Engineer: How does a nanobody grip a site that mixes greasy side chains, polar helix residues and a strand whose backbone needs hydrogen-bond partners? The site belongs to coenzyme PQQ synthesis protein D (PqqD) from Clostridia.

Target: MKLKKEFLCHTTDQEAMLVPTGRAGFAGLVRGNKTLGIILNLLEKETTEAEIIAAMKARFDAPEEVLARDVRTALQNLRDVGALAE

Starting nanobody, numbered sequentially: QVQLQESGGGLVQAGGSLRVSCAASGRDFDLDNIAWFRQAPGKEREFLAAMLDGGMEIYGDSVRGRFTISRDYAKNSVDLQLDGLRPEDTAVYYCAAGSSSRKLPKKGDFKYWGQGTQVTVSS

Structure prediction before any mutation:
Amino acid sequence: MKLKKEFLCHTTDQEAMLVPTGRAGFAGLVRGNKTLGIILNLLEKETTEAEIIAAMKARFDAPEEVLARDVRTALQNLRDVGALAE
Amino acid sequence: QVQLQESGGGLVQAGGSLRVSCAASGRDFDLDNIAWFRQAPGKEREFLAAMLDGGMEIYGDSVRGRFTISRDYAKNSVDLQLDGLRPEDTAVYYCAAGSSSRKLPKKGDFKYWGQGTQVTVSS
Repeated sequence: MKLKKEFLCHTTDQEAMLVPTGRAGFAGLVRGNKTLGIILNLLEKETTEAEIIAAMKARFDAPEEVLARDVRTALQNLRDVGALAE
Repeated sequence: QVQLQESGGGLVQAGGSLRVSCAASGRDFDLDNIAWFRQAPGKEREFLAAMLDGGMEIYGDSVRGRFTISRDYAKNSVDLQLDGLRPEDTAVYYCAAGSSSRKLPKKGDFKYWGQGTQVTVSS
């Protein structure tokens, strides 16, 4: 899976923004926190849910089941707005 | 059953700001997938913003950069900050919940609706 090229990603230390282009089929703006930003950066290249969870474990001192649930929620939300290429 | 109640509407001058709040009550209710809409007289309900499970925010094109959605866990509410208000923003503002949609929120996707709060922007 990876982010579709029709979506532009902008991230900071505190938040993330996903801006659809005119060809994305989504007319709106997506915003989220630092966690979404890390996930979006990892989605710039082909990756898997397992690889994203592993990267989150390396960055945060939280239980694996919490990180896995947060990743699954973010990925499902990105699917729902049509931002994921799988 | 879920009950939604909007508050914070009122009369404001152009260029002003208001904060509208959506409080939810009901058995085991979470504030997941709460959306804000508005309806001006003679127009269809228009999507403004949504707060998704996990804190992802979606904004419609017409309010980009002027309205901000947020969750207030202390009040158990989802708020919409309305900045830079114009007379064209005059409408009844509604919150909605209970969507099963896998696409952008539309009025038909929501099971529960509040009664609305009037926002009136004078020139």

Analyst: Every structure and outcome here is a computed prediction, not a measurement. Each variant is built on and compared with the template, the best design so far.

Engineer: Following p.Leu52Arg/p.Ile58Leu/p.Arg102Gly/p.Leu104Phe, how does binding compare?

Analyst: It is predicted to be comparable, so the template stays. In CDR2, Arg52 adds a hydrogen bond to target Asn77 and a salt bridge to Asp80, while residue 58 moves from target Phe26 to Val30 and Val81. The mutated CDR3 positions keep their contacts.

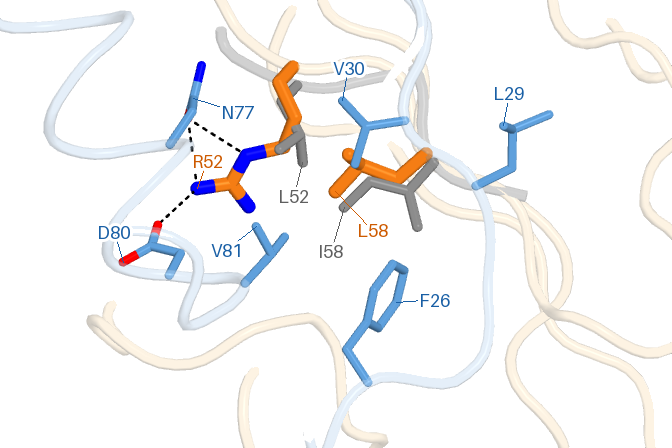
Mutations p.Leu52Arg/p.Ile58Leu near target Phe26, Asn77 and Asp80, with old side chains gray, new ones orange and target residues blue. The close-ups each come from a single predicted structure, whose polar contacts are dashed; the text counts only contacts that most of the models share.

Engineer: True or false: p.Gly54Arg/p.Gly55Arg would cost some binding.

Analyst: True, the predicted loss is large. These CDR2 glycines graze target Thr73, Arg31 and Gly32, whereas the variant cannot be placed reliably. Paired bulky cations may crowd the turn or restrict its backbone.

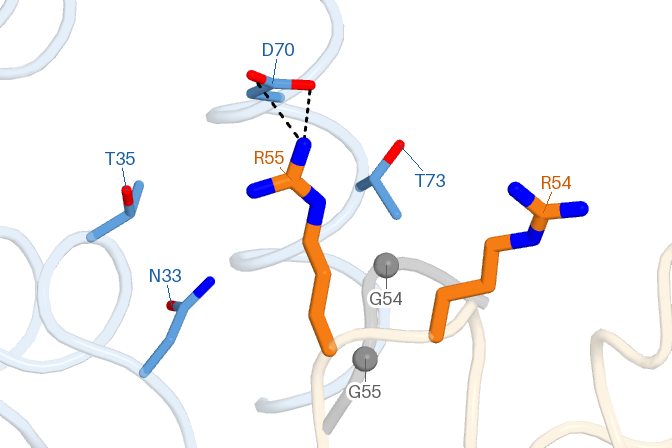
Mutations p.Gly54Arg/p.Gly55Arg near target Asn33, Asp70 and Thr73.

Engineer: Is the effect of p.Asn33Tyr/p.Lys103His on affinity positive, negative or null?

Analyst: Positive, as modelled, and this becomes the template. CDR3 residue 103 goes from brushing target Asp80 to a backbone hydrogen bond with it. CDR1 residue 33, previously without a steady partner, grazes target Asp80 and Val81, and framework Phe47 gains packing against target Phe26. Neither mutation can take sole credit.

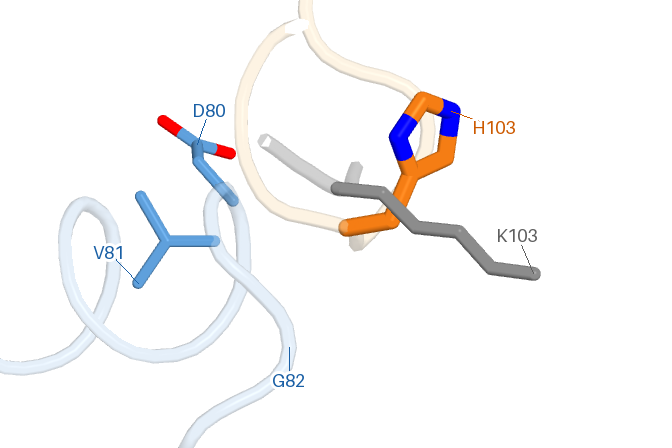
Mutation p.Lys103His near target Asp80, Val81 and Gly82, with the old binder laid onto the new pose.

Engineer: Does p.Leu52Val/p.Gly55Pro strengthen the hold?

Analyst: No, predicted binding weakens. The shorter Val52 scarcely reaches target Asn77, where leucine packs, and binder Gly54 loses its hydrogen bond to that residue. Pro55 makes only glancing contacts and may constrain the turn.

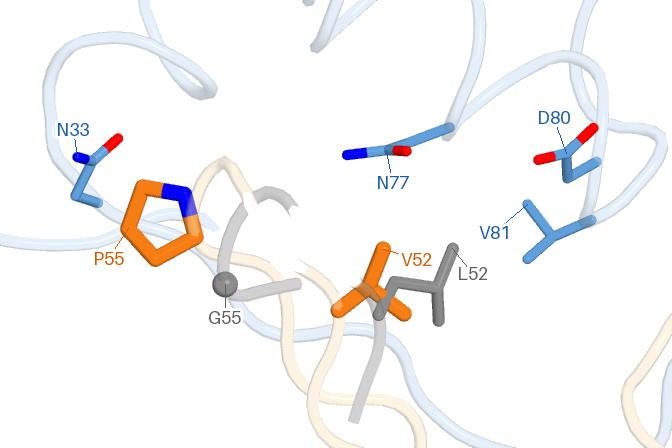
Mutations p.Leu52Val/p.Gly55Pro near target Asn33 and Asn77.

Engineer: How does p.Asp53Ser/p.Gly54Asp/p.Gly55Met/p.Met56Leu compare with the template?

Analyst: It is predicted to bind better and is carried forward. Ser53 takes over from residue 54 in hydrogen-bonding to target Asn77. Unlike glycine, Met55 pairs backbones with target Asn33 and packs against it, Thr35, Thr73 and Ala74. Leu56 retains target Val30, Leu36 and Asn77 but gives up Leu78 and Val81. The added burial at 55 plausibly helps, though no mutation is isolated.

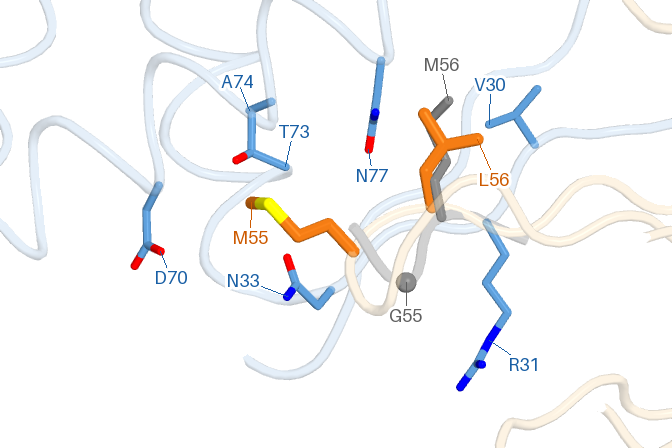
Mutations p.Gly55Met/p.Met56Leu near target Val30, Asn33, Thr73 and Asn77.

Engineer: True or false: p.Leu56Thr would cost binding.

Analyst: True, a great deal in the prediction, with no dependable pose left. Threonine is probably too short and polar to replace leucine against target Val30 and Leu36.

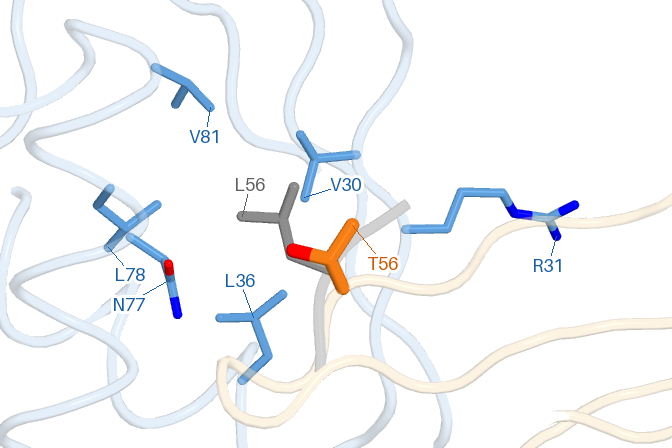
Mutation p.Leu56Thr near target Val30, Leu36 and Asn77.

Engineer: Is the effect of p.Leu56Glu/p.Arg102Val positive, negative or null?

Analyst: Strongly negative, as computed, and the pose is uncertain. Glu56 would bring charge into leucine's greasy patch, a likely penalty. The template's Arg102 bonds to target Asp80 through the backbone, so its replacement may also matter.

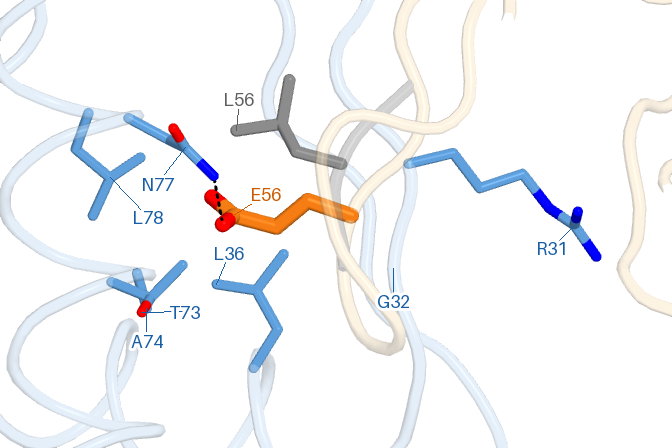
Mutation p.Leu56Glu near target Leu36, Asn77 and Leu78.

Engineer: Does p.Leu56Met/p.Glu57Thr/p.Arg102Val/p.His103Arg tighten the grip?

Analyst: No, modelled binding gets weaker. Met56 additionally reaches target Leu78 and Val81, but Thr57 drops the salt bridge to target Arg31. Binder residues 102 and 103 lose their backbone bonds to target Asp80, which may loosen CDR3.

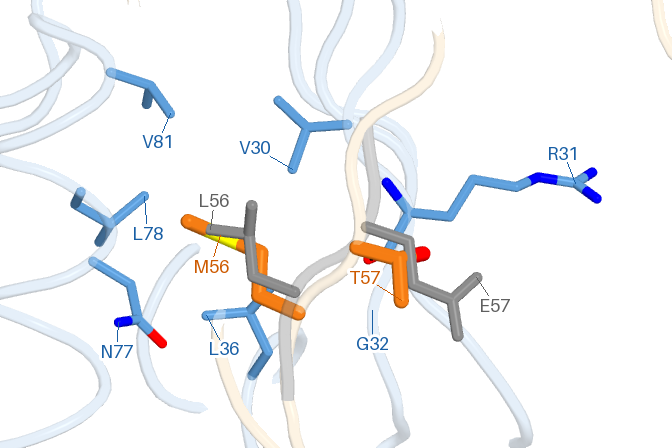
Mutations p.Leu56Met/p.Glu57Thr near target Arg31, Leu36 and Val81.

Engineer: Following p.Glu57Thr alone, how does binding compare?

Analyst: It is predicted to improve, making this the template. Thr57 keeps the backbone bond to target Arg31 without the salt bridge, and binder Pro105 gains packing against target Phe26. Threonine's preference for strands may outweigh the ion pair. The preceding loss therefore probably involves the accompanying mutations.

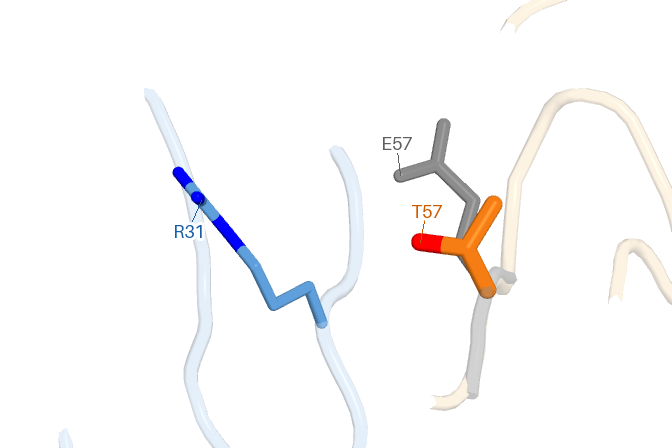
Mutation p.Glu57Thr beside target Arg31.

Engineer: True or false: p.Leu56Phe/p.Ile58Val would sacrifice binding.

Analyst: True, a loss is expected. Phe56 extends to target Leu78 and Val81, and Val58 still meets target Phe26. However, binder Met55 loses its backbone bond to target Asn33, and binder Phe47 leaves target Phe26. The larger ring may displace its neighbours.

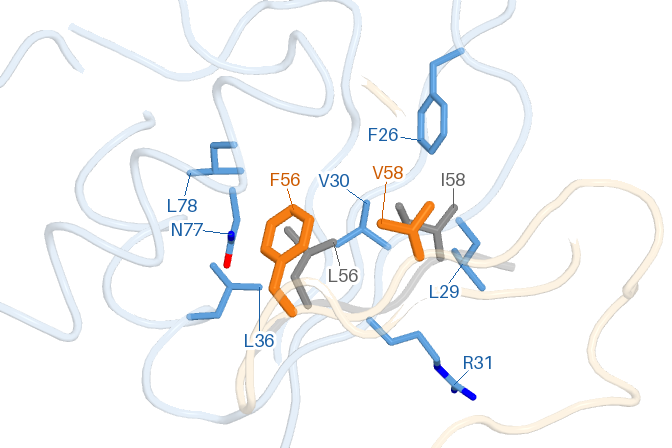
Mutations p.Leu56Phe/p.Ile58Val near target Phe26, Val30 and Leu36.

Engineer: Is p.Ser53Ile positive, negative or null for affinity?

Analyst: Sharply negative in the prediction, with no trustworthy placement. Isoleucine lacks the hydroxyl that suits serine for bonding to target Asn77, and its bulk may not fit the turn.

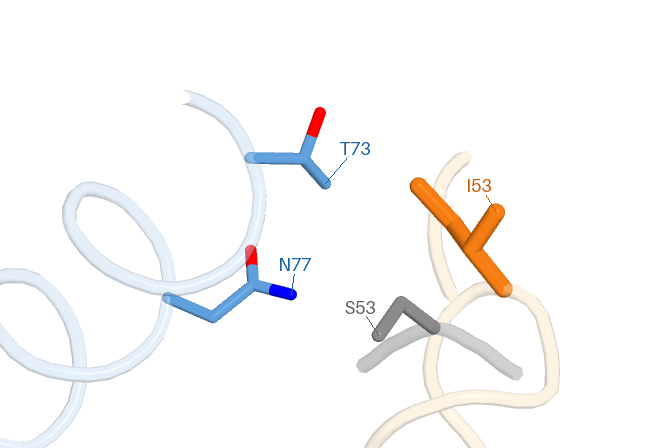
Mutation p.Ser53Ile near target Thr73 and Asn77.

Engineer: Does p.Thr57Ser/p.Pro105Thr strengthen binding?

Analyst: No, computed binding weakens. Ser57 preserves the backbone bond to target Arg31, but binder residues 105 and 47 both come off target Phe26. Uncovering that ring may contribute, as may serine's weaker strand preference.

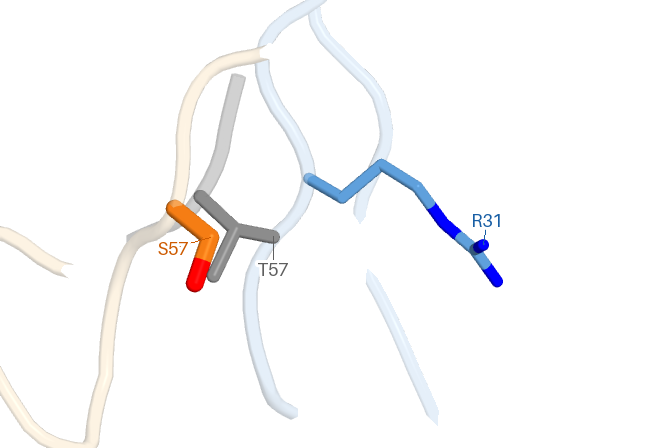
Mutation p.Thr57Ser beside target Arg31.

Engineer: How does p.Thr57Lys/p.Leu104Val compare?

Analyst: It is predicted to bind far worse. Leu104 nestles among target Phe7, Pro20, Phe26 and Val81, with a backbone bond to Val81; valine keeps only Phe26. Lys57 retains its backbone bond, though its charge may sit poorly beside target Arg31.

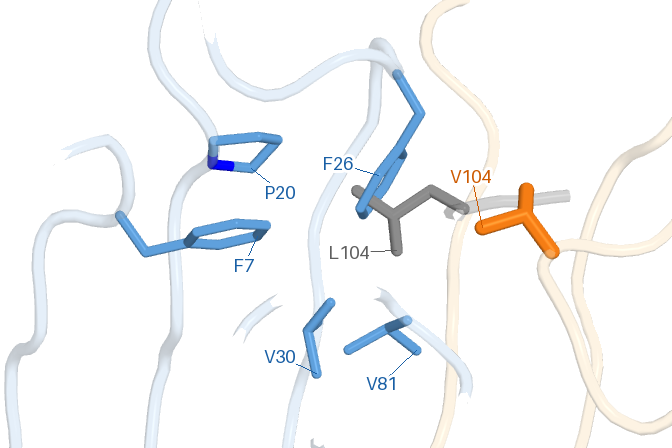
Mutation p.Leu104Val near target Phe7, Pro20, Phe26 and Val81.

Engineer: True or false: p.Leu56Ile/p.Pro105Tyr would cost binding.

Analyst: True, the modelled loss is large. Ile56 trades target Val30 for Leu78. Tyr105 stays against target Phe26 and adds a bond to the Gly25 backbone, but binder Phe47 and Met55 lose target Phe26 and Leu36, respectively. Altered branching or added bulk may disturb the fit.

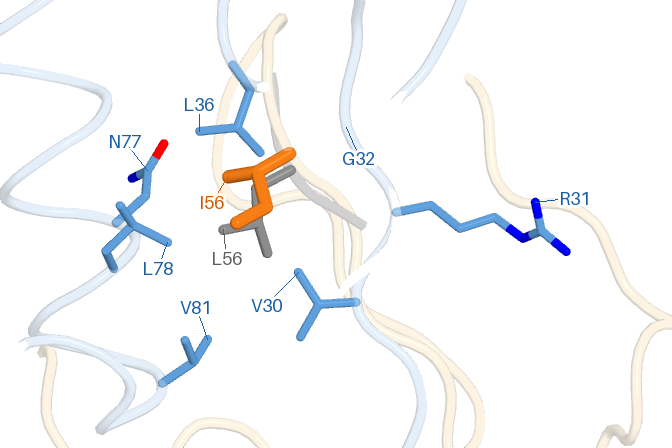
Mutation p.Leu56Ile near target Val30, Leu36 and Leu78.

Engineer: Is the effect of p.Met55Ile positive, negative or null?

Analyst: Strongly negative, by prediction. Isoleucine keeps the backbone bond to target Asn33 but exchanges packing against Asn33 and Thr35 for Asp70. Binder Tyr59 and Leu104 also lose contacts, suggesting that branching here shifts the wider interface.

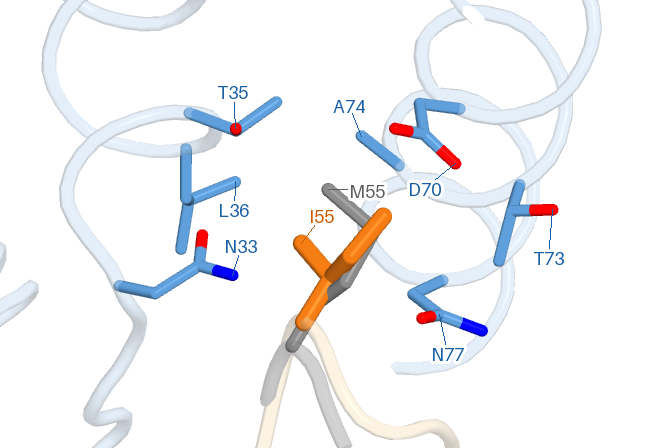
Mutation p.Met55Ile near target Asn33, Thr35 and Asp70.

Engineer: Does p.Ile58Leu/p.Tyr59Trp/p.Ser100Arg/p.Ser101Tyr improve the hold?

Analyst: No, expected binding is much weaker. Leu58 leaves target Phe26 for Val30 and Val81, Trp59 preserves tyrosine's contacts, and Tyr101 only skims the surface. At target Asp80, Arg100 replaces a hydrogen bond with a salt bridge, while binder Arg102 loses its backbone bond. The blame cannot be apportioned.

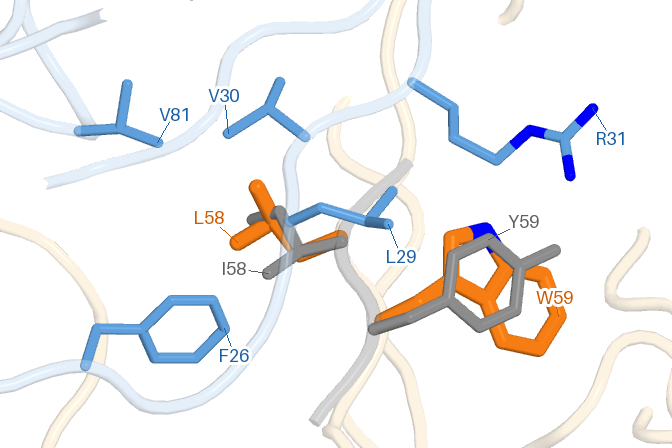
Mutations p.Ile58Leu/p.Tyr59Trp near target Phe26, Leu29 and Arg31.

Engineer: Following p.Arg102His, how does binding compare?

Analyst: It is predicted to be similar, so arginine stays. His102 keeps the backbone bond to target Asp80 and adds a bond to the Arg79 backbone, without evident benefit.

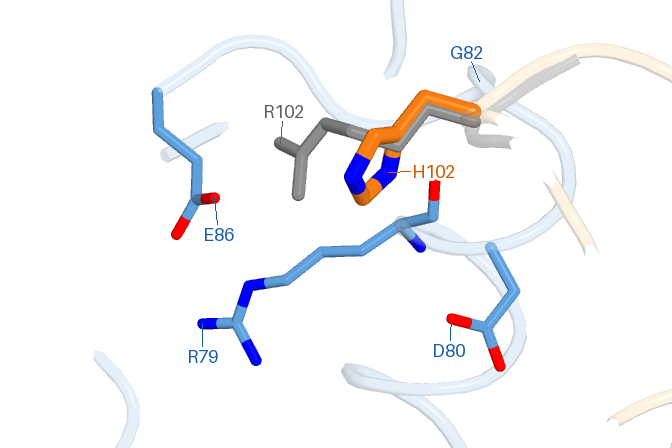
Mutation p.Arg102His near target Arg79 and Asp80.

Engineer: Which design comes out best?

Analyst: The one carrying p.Asn33Tyr/p.Asp53Ser/p.Gly54Asp/p.Gly55Met/p.Met56Leu/p.Glu57Thr/p.Lys103His. It is predicted to bind far better than the start, with a confidently modelled interface.

Its sequence: QVQLQESGGGLVQAGGSLRVSCAASGRDFDLDYIAWFRQAPGKEREFLAAMLSDMLTIYGDSVRGRFTISRDYAKNSVDLQLDGLRPEDTAVYYCAAGSSSRHLPKKGDFKYWGQGTQVTVSS

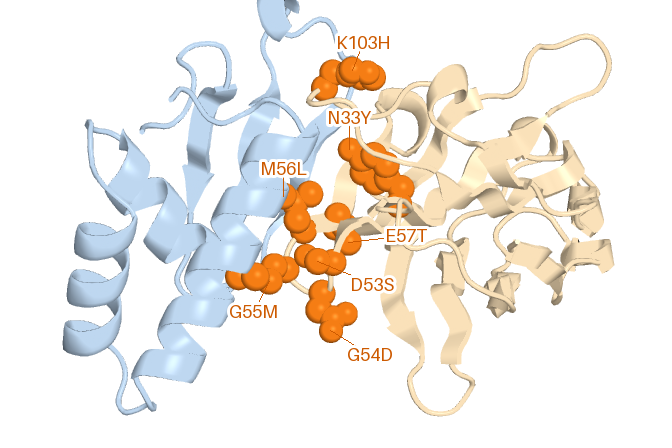
The final complex, with the target pale blue, the binder pale orange and side chains differing from the start as orange spheres.

Engineer: What does this target want from a binder?

Analyst: The predictions favor backbone pairing from binder residues 55, 57, 59 and 61 to target Asn33, Arg31, Leu29 and Ala27. Around it, they prefer a small hydrogen-bonding serine at 53, flexible methionine at 55, leucine at 56 and threonine at 57. In CDR3, they favor backbone bonds from 102 through 104 to target Asp80 and Val81, with binder Leu104 and Pro105 joining Phe47 and Ile58 around target Phe26.

They argue against paired arginines at 54 and 55, isoleucine at 53 or 55, and polar residues at 56. Extra salt bridges or packing contacts do not guarantee better predicted binding, especially when existing backbone bonds are lost.